Scientist: What surface of the target, a Bacteroidota acylphosphatase, does this nanobody cover?

Colleague: A loop bearing an exposed phenylalanine, the positively charged helix that follows, and nearby loop and strand residues. The structures and effects here come from a prediction model, so real binding may differ.

Scientist: The target sequence is: MKAVKISVRGKVQGVFFRASAKHQAKSLSLVGWCRNEADGSVLINIEGKEQDVNDFIDWCSLGPELSKVEEVMVELIPVTQGFEDFEIRR

The starting nanobody is: QVQLQESGGGLVQAGGSLRLSCAASGSLSSDYEVGWYRQAPGKQRELVAVIDGDKEAVADSVKGRFTISRDNAKNTVYLQMDSLRPEDTAVYYCNAFDEEDGDDPYWGQGTQVTVSS

Modelled complex:
């Protein structure tokens, strides 16, 4: 089990990034949340199997079709096992 | 439960304009995201425009020609299509993600846009 907090910067808000992240997380059986930040970034907290977390991080560098991802910053965090699904937050 | 209805499609000459509407019936949160997609015969569905609060984007293929906007009082999202070309011919669909429902997006039935040369 691995958990990370991811900050994604670039043209990443208003491009379905959060909706696409939810789809990606569910396809990889990952749980957690994502939200838009006031500074224009998307913040994502995910946990699950290490390989699946790593695959999600790789996807973040591509992003959805209309996005332009410029930076992906990843921080390891403690696994909580406190999530049951992946949700979009405000 | 939410239902989406697209309208505003039709036949238009190249260079003309159309405005599509995506009207939602039922209850959506104030932070729902709306996208417009199109699908031409024999092609994959492609994302054309997205609006999420006050942020928006359009595909490069329609940049400068299509504009997406929202009227929250009418619970409706618009796609203004200017300088239309025959390659814009497709069925146009809207969808909406509502953060409170959290699952699959709501989809409309689609509206046909045909651009003649």
């Amino acid at each position: 089990m691995k958990a990370v907090k991811i900050s994604v910067r670039g043209k990443v808000q208003g491009v379905f990034f959060r909706a696409s992240a939810k789809h990606q997380a569910k396809s990889l059986s990952l749980v957690g949340w994502c939200r838009n930040e006031a500074d224009g970034s998307v913040l994502i907290n995910i946990e699950g199997k290490e390989q699946d977390v790593n695959d999600f991080i790789d996807w973040c560098s591509l992003g959805p079709e209309l996005s332009k991802v410029e930076e992906v910053m990843v921080e390891l965090i403690p696994v909580t096992q406190g999530f049951e699904d992946f949700e979009i937050r405000r | 439960q939410v239902q989406l209805q697209e309208s505003g499609g039709g036949l238009v000459q190249a260079g003309g304009s159309l405005r599509l509407s995506c009207a939602a019936s039922g209850s959506l949160s104030s932070d729902y995201e709306v996208g417009w997609y199109r699908q031409a015969p024999g092609k994959q569905r492609e994302l054309v425009a997205v609006i999420d609060g006050d942020k928006e984007a359009v595909a490069d293929s329609v940049k400068g020609r299509f504009t997406i906007s929202r009227d929250n009082a009418k619970n409706t999202v618009y796609l203004q299509m200017d300088s239309l070309r025959p390659e814009d011919t497709a069925v146009y669909y809207c969808n909406a993600f509502d953060e409170e429902d959290g699952d699959d997006p709501y989809w409309g039935q689609g509206t046909q846009v045909t651009v003649s040369s």

Numbering runs sequentially along each chain, without an antibody scheme. Each variant is compared with the baseline, the best design so far. Should I expect histidine in place of the binder's Asp52, with tyrosine in place of Ala59, to change binding?

Colleague: Asp52, in CDR2, forms a salt bridge with target Arg18 and a hydrogen bond with Asn36, while Ala59 grazes target Leu66. Predicted binding changes greatly for the worse, leaving no reliable pose. Losing the negative charge may be responsible.

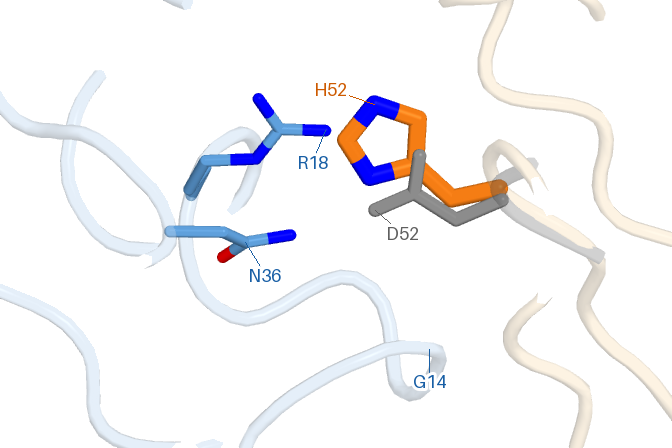
Histidine in place of Asp52, overlaid on the earlier pose near Arg18 and Asn36, with the old side chain gray, the new orange and target residues blue. Throughout, dashed lines are the polar contacts of just the one model drawn; the text counts only contacts that most of the models share.

Scientist: Is a variant with arginine in place of Ser30 and asparagine in place of Asp52 predicted to bind better?

Colleague: Ser30, in CDR1, has no steady contact. The variant is predicted far worse, with an uncertain pose. Asparagine keeps aspartate's shape without its charge, and the basic surface could repel an added arginine.

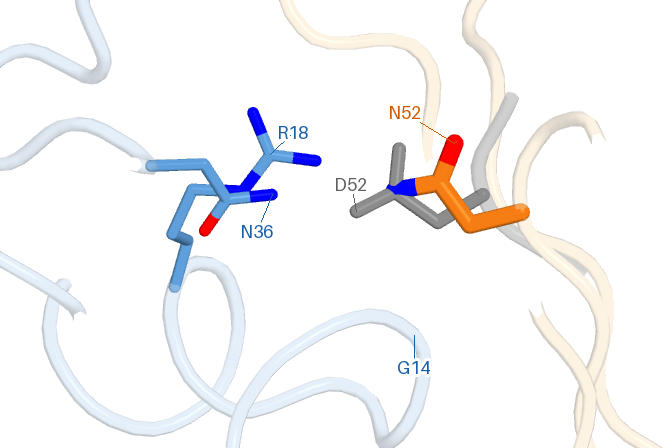
Asparagine in place of Asp52, near target Gly14, Arg18 and Asn36.

Scientist: Does arginine in place of Val34, with serine in place of Ala57, improve binding?

Colleague: Val34, in CDR1, brushes target Phe16, and Ala57, in CDR2, rests against target Leu66. Yes, predicted binding improves, and both enter the baseline. Arg34 remains marginal, while Ser57 hydrogen-bonds to the target's Gly14 backbone. That bond is a plausible reason, though the substitutions come together.

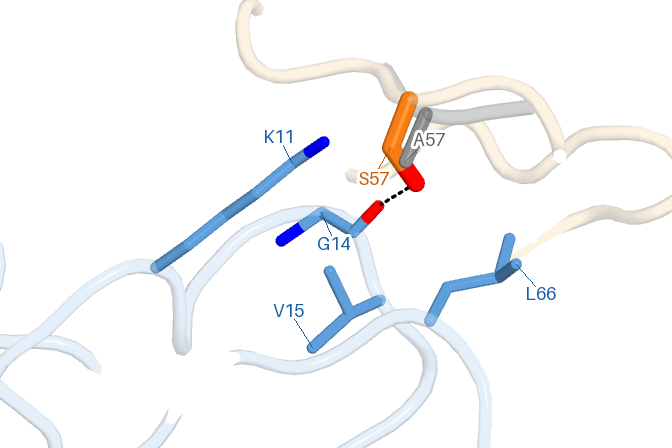
Serine in place of Ala57, near target Lys11, Gly14, Val15 and Leu66.

Scientist: How does leucine in place of Val50, with tryptophan in place of Glu99, stack up?

Colleague: Val50, in CDR2, lies against target Gly14, Val15 and Phe16. The backbone of Glu99, in CDR3, hydrogen-bonds to target Lys22. The prediction puts this variant far behind, without a dependable pose. Either larger side chain might crowd the interface.

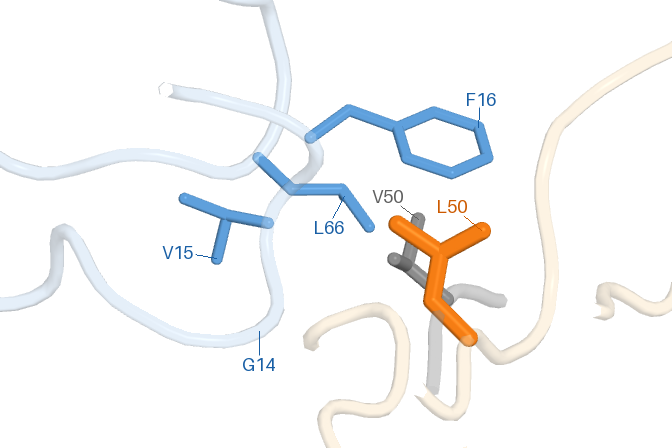
Leucine in place of Val50, near target Gly14, Val15, Phe16 and Leu66.

Scientist: Is binding lost with leucine in place of Gly35 and glutamate in place of Gly102?

Colleague: Gly35, in CDR1, skims target Phe16, and Gly102, in CDR3, skims target Lys22. Yes, predicted binding declines sharply, and the pose is unresolved. Either glycine may provide necessary room or backbone freedom.

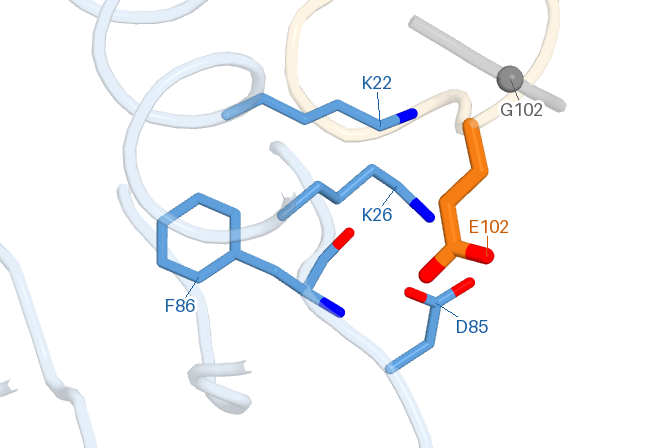
Glutamate in place of Gly102, overlaid on the earlier pose near target Lys22 and Lys26.

Scientist: Does tyrosine in place of Asp52, alone, weaken or strengthen the grip?

Colleague: It replaces the partner of target Arg18 and Asn36, and the predicted grip weakens. Tyr52 leans on Arg18 but makes neither original bond. The binder's Glu33 picks up a salt bridge to Arg18 and shifts its backbone partners from target Ala19 to Gly14 and Val15, apparently without compensating.

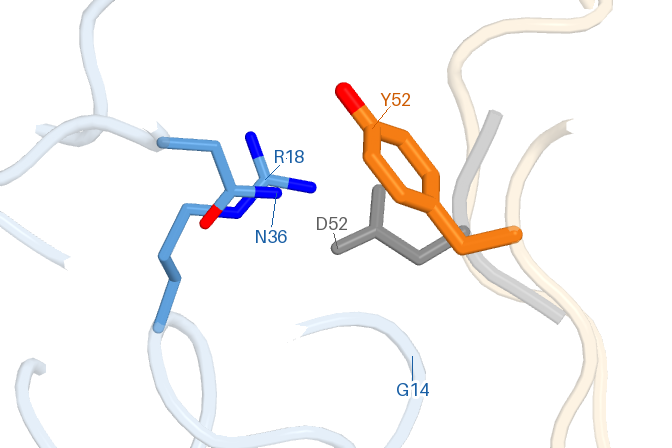
Tyrosine in place of Asp52, near target Gly14, Arg18 and Asn36.

Scientist: Should arginine in place of Asp52, with glutamate in place of Asp103, leave binding intact?

Colleague: Asp103, in CDR3, sits against target Lys26 and forms a salt bridge with it. Predicted binding is much worse, with no trustworthy pose. Glutamate preserves that charge, whereas Arg52 would face another arginine, making it the likelier cause.

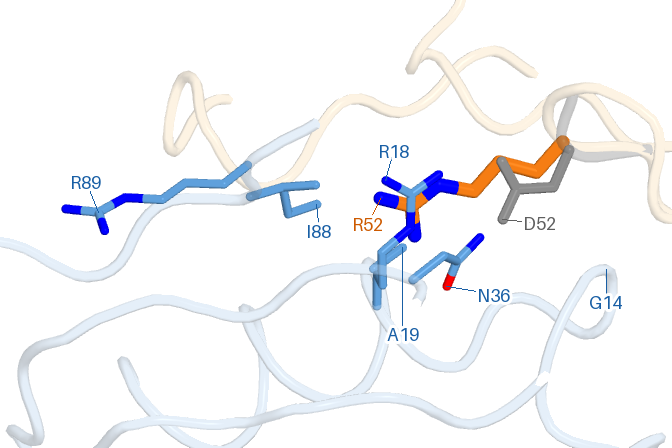
Arginine in place of Asp52, overlaid on the earlier pose near target Arg18 and Asn36.

Scientist: Is asparagine in place of Asp52, with histidine in place of Glu56, predicted to bind better?

Colleague: Glu56, in CDR2, only grazes target Gly14. No, this is predicted far worse, and its placement is uncertain. Removing two acidic groups probably suits this basic patch poorly.

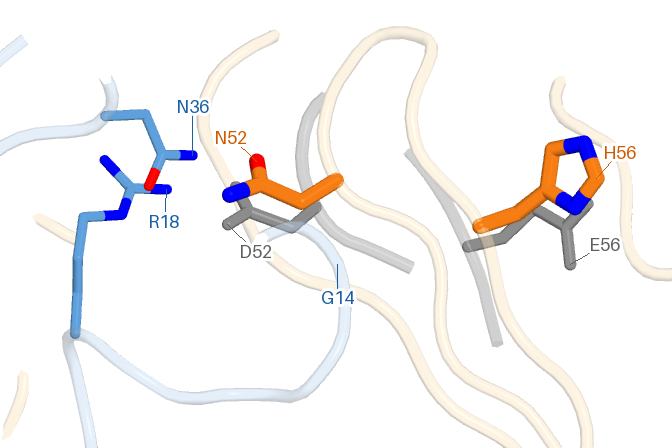
Asparagine in place of Asp52 and histidine in place of Glu56, with target Gly14, Arg18 and Asn36.

Scientist: Does serine in place of Asn95, with proline in place of Gly102, improve binding?

Colleague: Asn95, in CDR3, presses against target Phe16, and Gly102 lightly meets Lys22. No, predicted binding worsens. Pro102 now rests on Lys22, but the shorter Ser95 hardly reaches Phe16. Thinner packing or a stiffer loop could explain it.

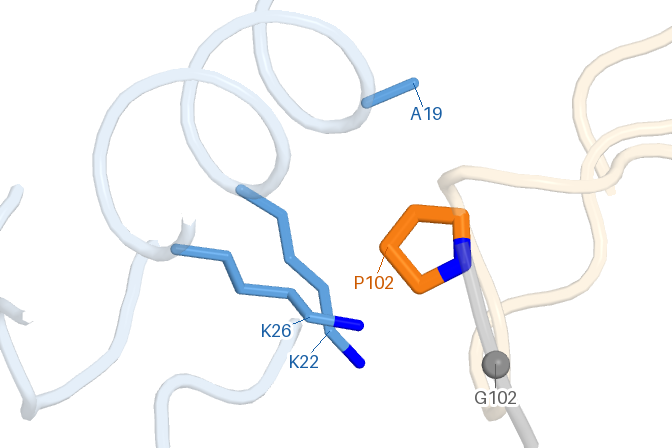
Proline in place of Gly102 near target Ala19, Lys22 and Lys26, with the old binder overlaid on the new pose.

Scientist: How does valine in place of Arg34, with glycine in place of Asp103, compare?

Colleague: Arg34 brushes target Phe16, and Asp103 pairs with Lys26. The variant is predicted to fall behind. Val34 is similarly peripheral, while Gly103 holds no lasting contact, so I suspect the missing salt bridge.

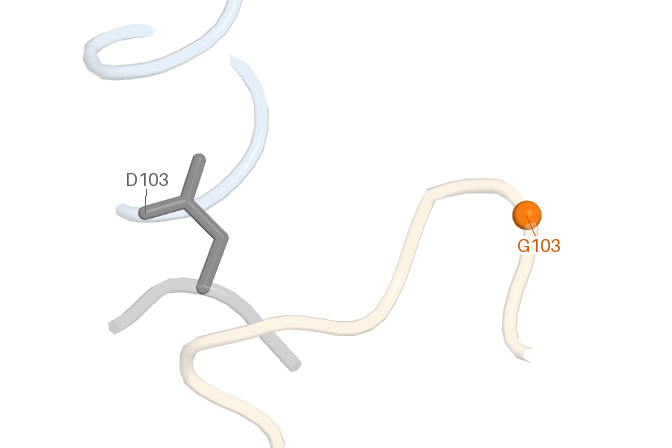
Glycine in place of Asp103, with the old binder overlaid on the new pose and no target residue near enough to draw.

Scientist: Is binding lost with aspartate in place of Lys55 and arginine in place of Gly102?

Colleague: Lys55, in CDR2, lies along target Gln13, and Gly102 is beside Lys22. Yes, predicted binding drops steeply, with no settled pose. Aspartate may be too short to cover Gln13, and arginine brings positive charge toward a lysine.

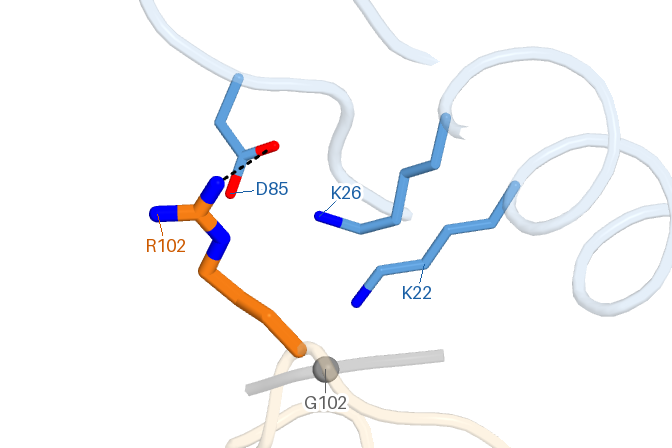
Arginine in place of Gly102, near target Lys22, Lys26 and Asp85.

Scientist: Does serine in place of Asp52, with arginine in place of Gly102, weaken or strengthen the grip?

Colleague: These positions face target Arg18 and Lys22, respectively. The predicted grip weakens greatly, and the pose is unreliable. Both substitutions make the binder more positive opposite basic residues, which probably hurts.

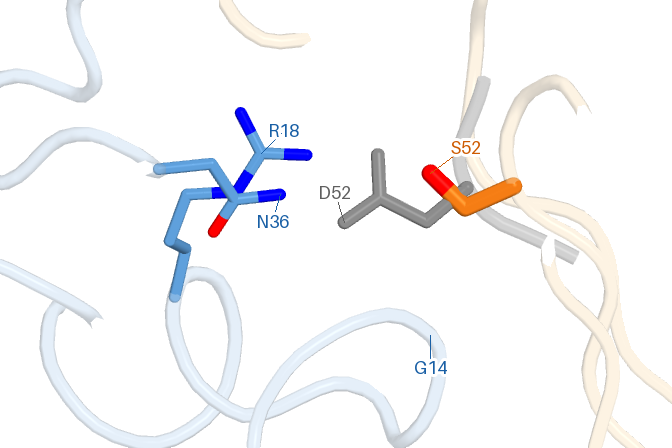
Serine in place of Asp52, near target Gly14, Arg18 and Asn36.

Scientist: Should asparagine in place of Asp52, with isoleucine in place of Val58, change binding?

Colleague: Val58, in CDR2, makes glancing contact with target Leu66. Predicted binding is far worse, without a credible pose. Asn52 has now fared badly with three different companions, which points to the lost charge.

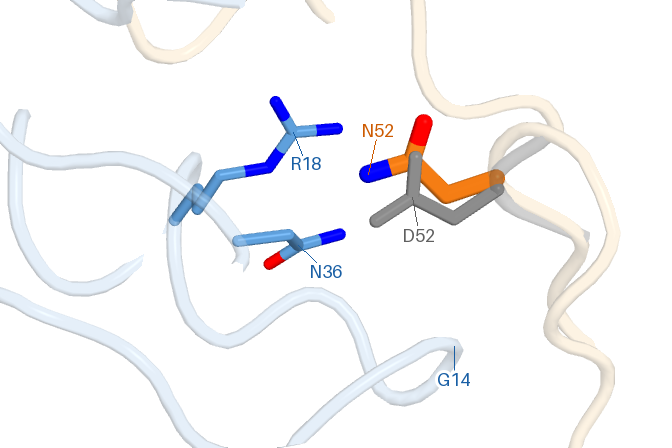
Asparagine in place of Asp52, overlaid on the earlier pose near target Gly14, Arg18 and Asn36.

Scientist: Is asparagine in place of Asp31, with tyrosine in place of Glu99, predicted to bind better?

Colleague: Asp31, in CDR1, rests against target Arg90, and Glu99 bonds to Lys22 through its backbone. Yes, this is predicted far better, and both join the baseline. Asn31 keeps the Arg90 contact and adds hydrogen bonds to target Arg18 and the Ile88 backbone. Tyr99 covers target Arg18, Ala19 and Ile88, and hydrogen-bonds to the Ala19 backbone.

The binder's Glu33 and Glu100 gain salt bridges to Arg18 and Arg90, respectively, and Ser57 settles against Leu66, although Glu33 loses its Ala19 bond. Neither replaced acid had a salt bridge, which may explain why they are dispensable, but neither substitution can take sole credit.

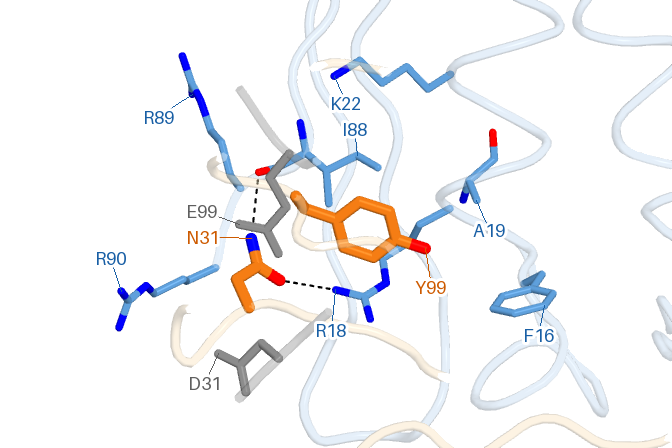
Asparagine in place of Asp31 and tyrosine in place of Glu99, near target Arg18, Ala19, Ile88 and Arg90.

Scientist: Does proline in place of Val50, with leucine in place of Phe97, improve binding?

Colleague: Val50 covers target Gly14 through Phe16, and Phe97, in CDR3, contacts target Phe16 and Ala19. No, predicted binding worsens. Pro50 keeps its neighbors and adds Leu66, but Leu97 misses Ala19. The binder also loses Glu33's bond to the Phe16 backbone, Ser57's to Gly14 and Glu100's salt bridge, suggesting a disturbed fit.

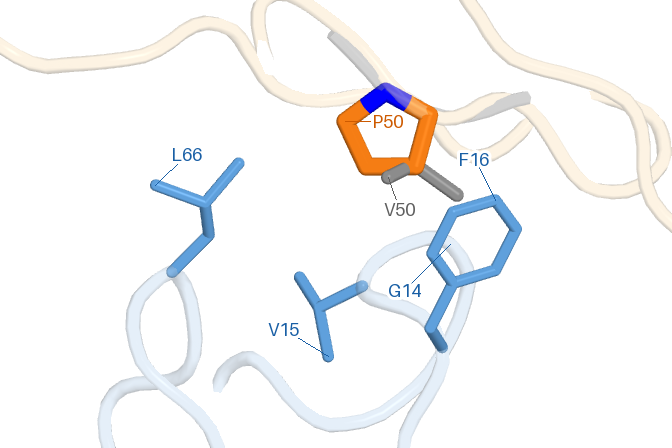
Proline in place of Val50, near target Gly14, Val15, Phe16 and Leu66.

Scientist: How does valine in place of Arg34 stack up on its own?

Colleague: Arg34 still only brushes target Phe16. The variant is predicted to come out ahead and becomes the baseline. Val34 is equally marginal, while the binder's Glu33 gains a hydrogen bond to the Val15 backbone and Asn31 loses its bond to Ile88. These contacts don't clearly explain the gain.

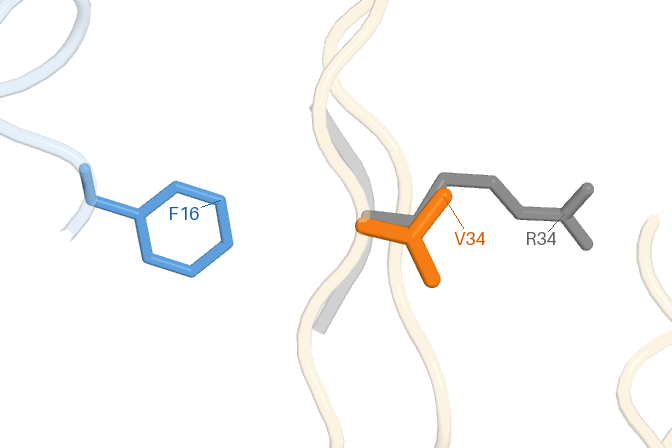
Valine in place of Arg34, near target Phe16.

Scientist: Is binding lost with proline in place of Asp52?

Colleague: Asp52 still holds target Arg18 and Asn36. Yes, predicted binding declines greatly. Pro52 makes neither bond and merely skims Gly14. The binder's Glu33 turns from Arg18 to Gly14, Val50 trades Gly14 for Leu66, and Ser30 loses a hydrogen bond to Arg90. Aspartate seems to anchor the surrounding network.

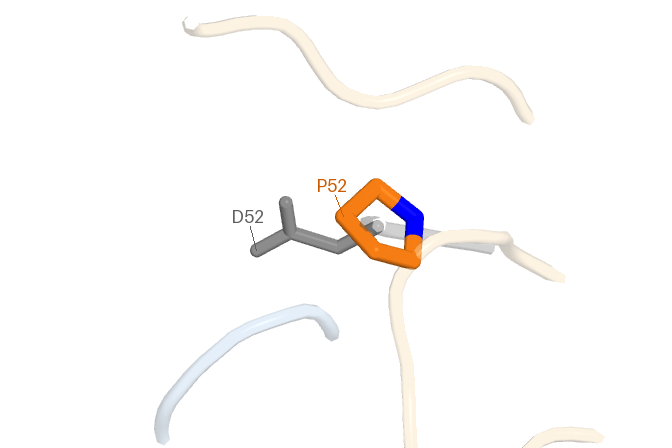
Proline in place of Asp52, with the old binder overlaid on the new pose and no target residue near enough to draw.

Scientist: Which design is best overall?

Colleague: The one carrying Asn31, Ser57 and Tyr99, with the original Val34 restored. It is predicted to bind far better than the start, with a confidently modelled interface.

Its sequence is: QVQLQESGGGLVQAGGSLRLSCAASGSLSSNYEVGWYRQAPGKQRELVAVIDGDKESVADSVKGRFTISRDNAKNTVYLQMDSLRPEDTAVYYCNAFDYEDGDDPYWGQGTQVTVSS

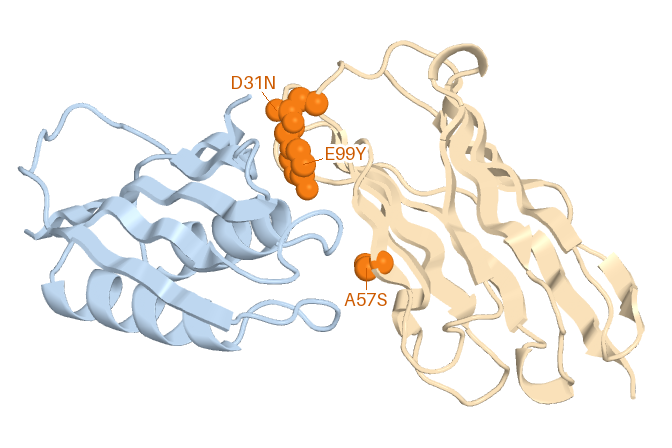
The final complex, with the target pale blue, the binder pale orange and side chains differing from the start as orange spheres.

Scientist: What does this target want from a binder?

Colleague: The predictions favor well-placed acids: above all Asp52 against target Arg18 and Asn36, plus Glu33 at Arg18, Glu100 at Arg90, and Asp103 at Lys22 and Lys26. They favor enclosing target Phe16 with aromatic and aliphatic side chains, here the framework's Tyr37 and Leu47 alongside Val50 and Phe97. Small, polar Ser57 suits the target's Gly14 backbone, while Asn31 and Tyr99 together add hydrogen bonds and ring packing around Arg18.

They disfavor every tested replacement of Asp52. With less certainty, because those substitutions come in pairs, they also argue against replacing the binder's Gly35, Val50 or Gly102, trimming Asn95, Phe97 or Asp103, and adding positive charge opposite the basic helix.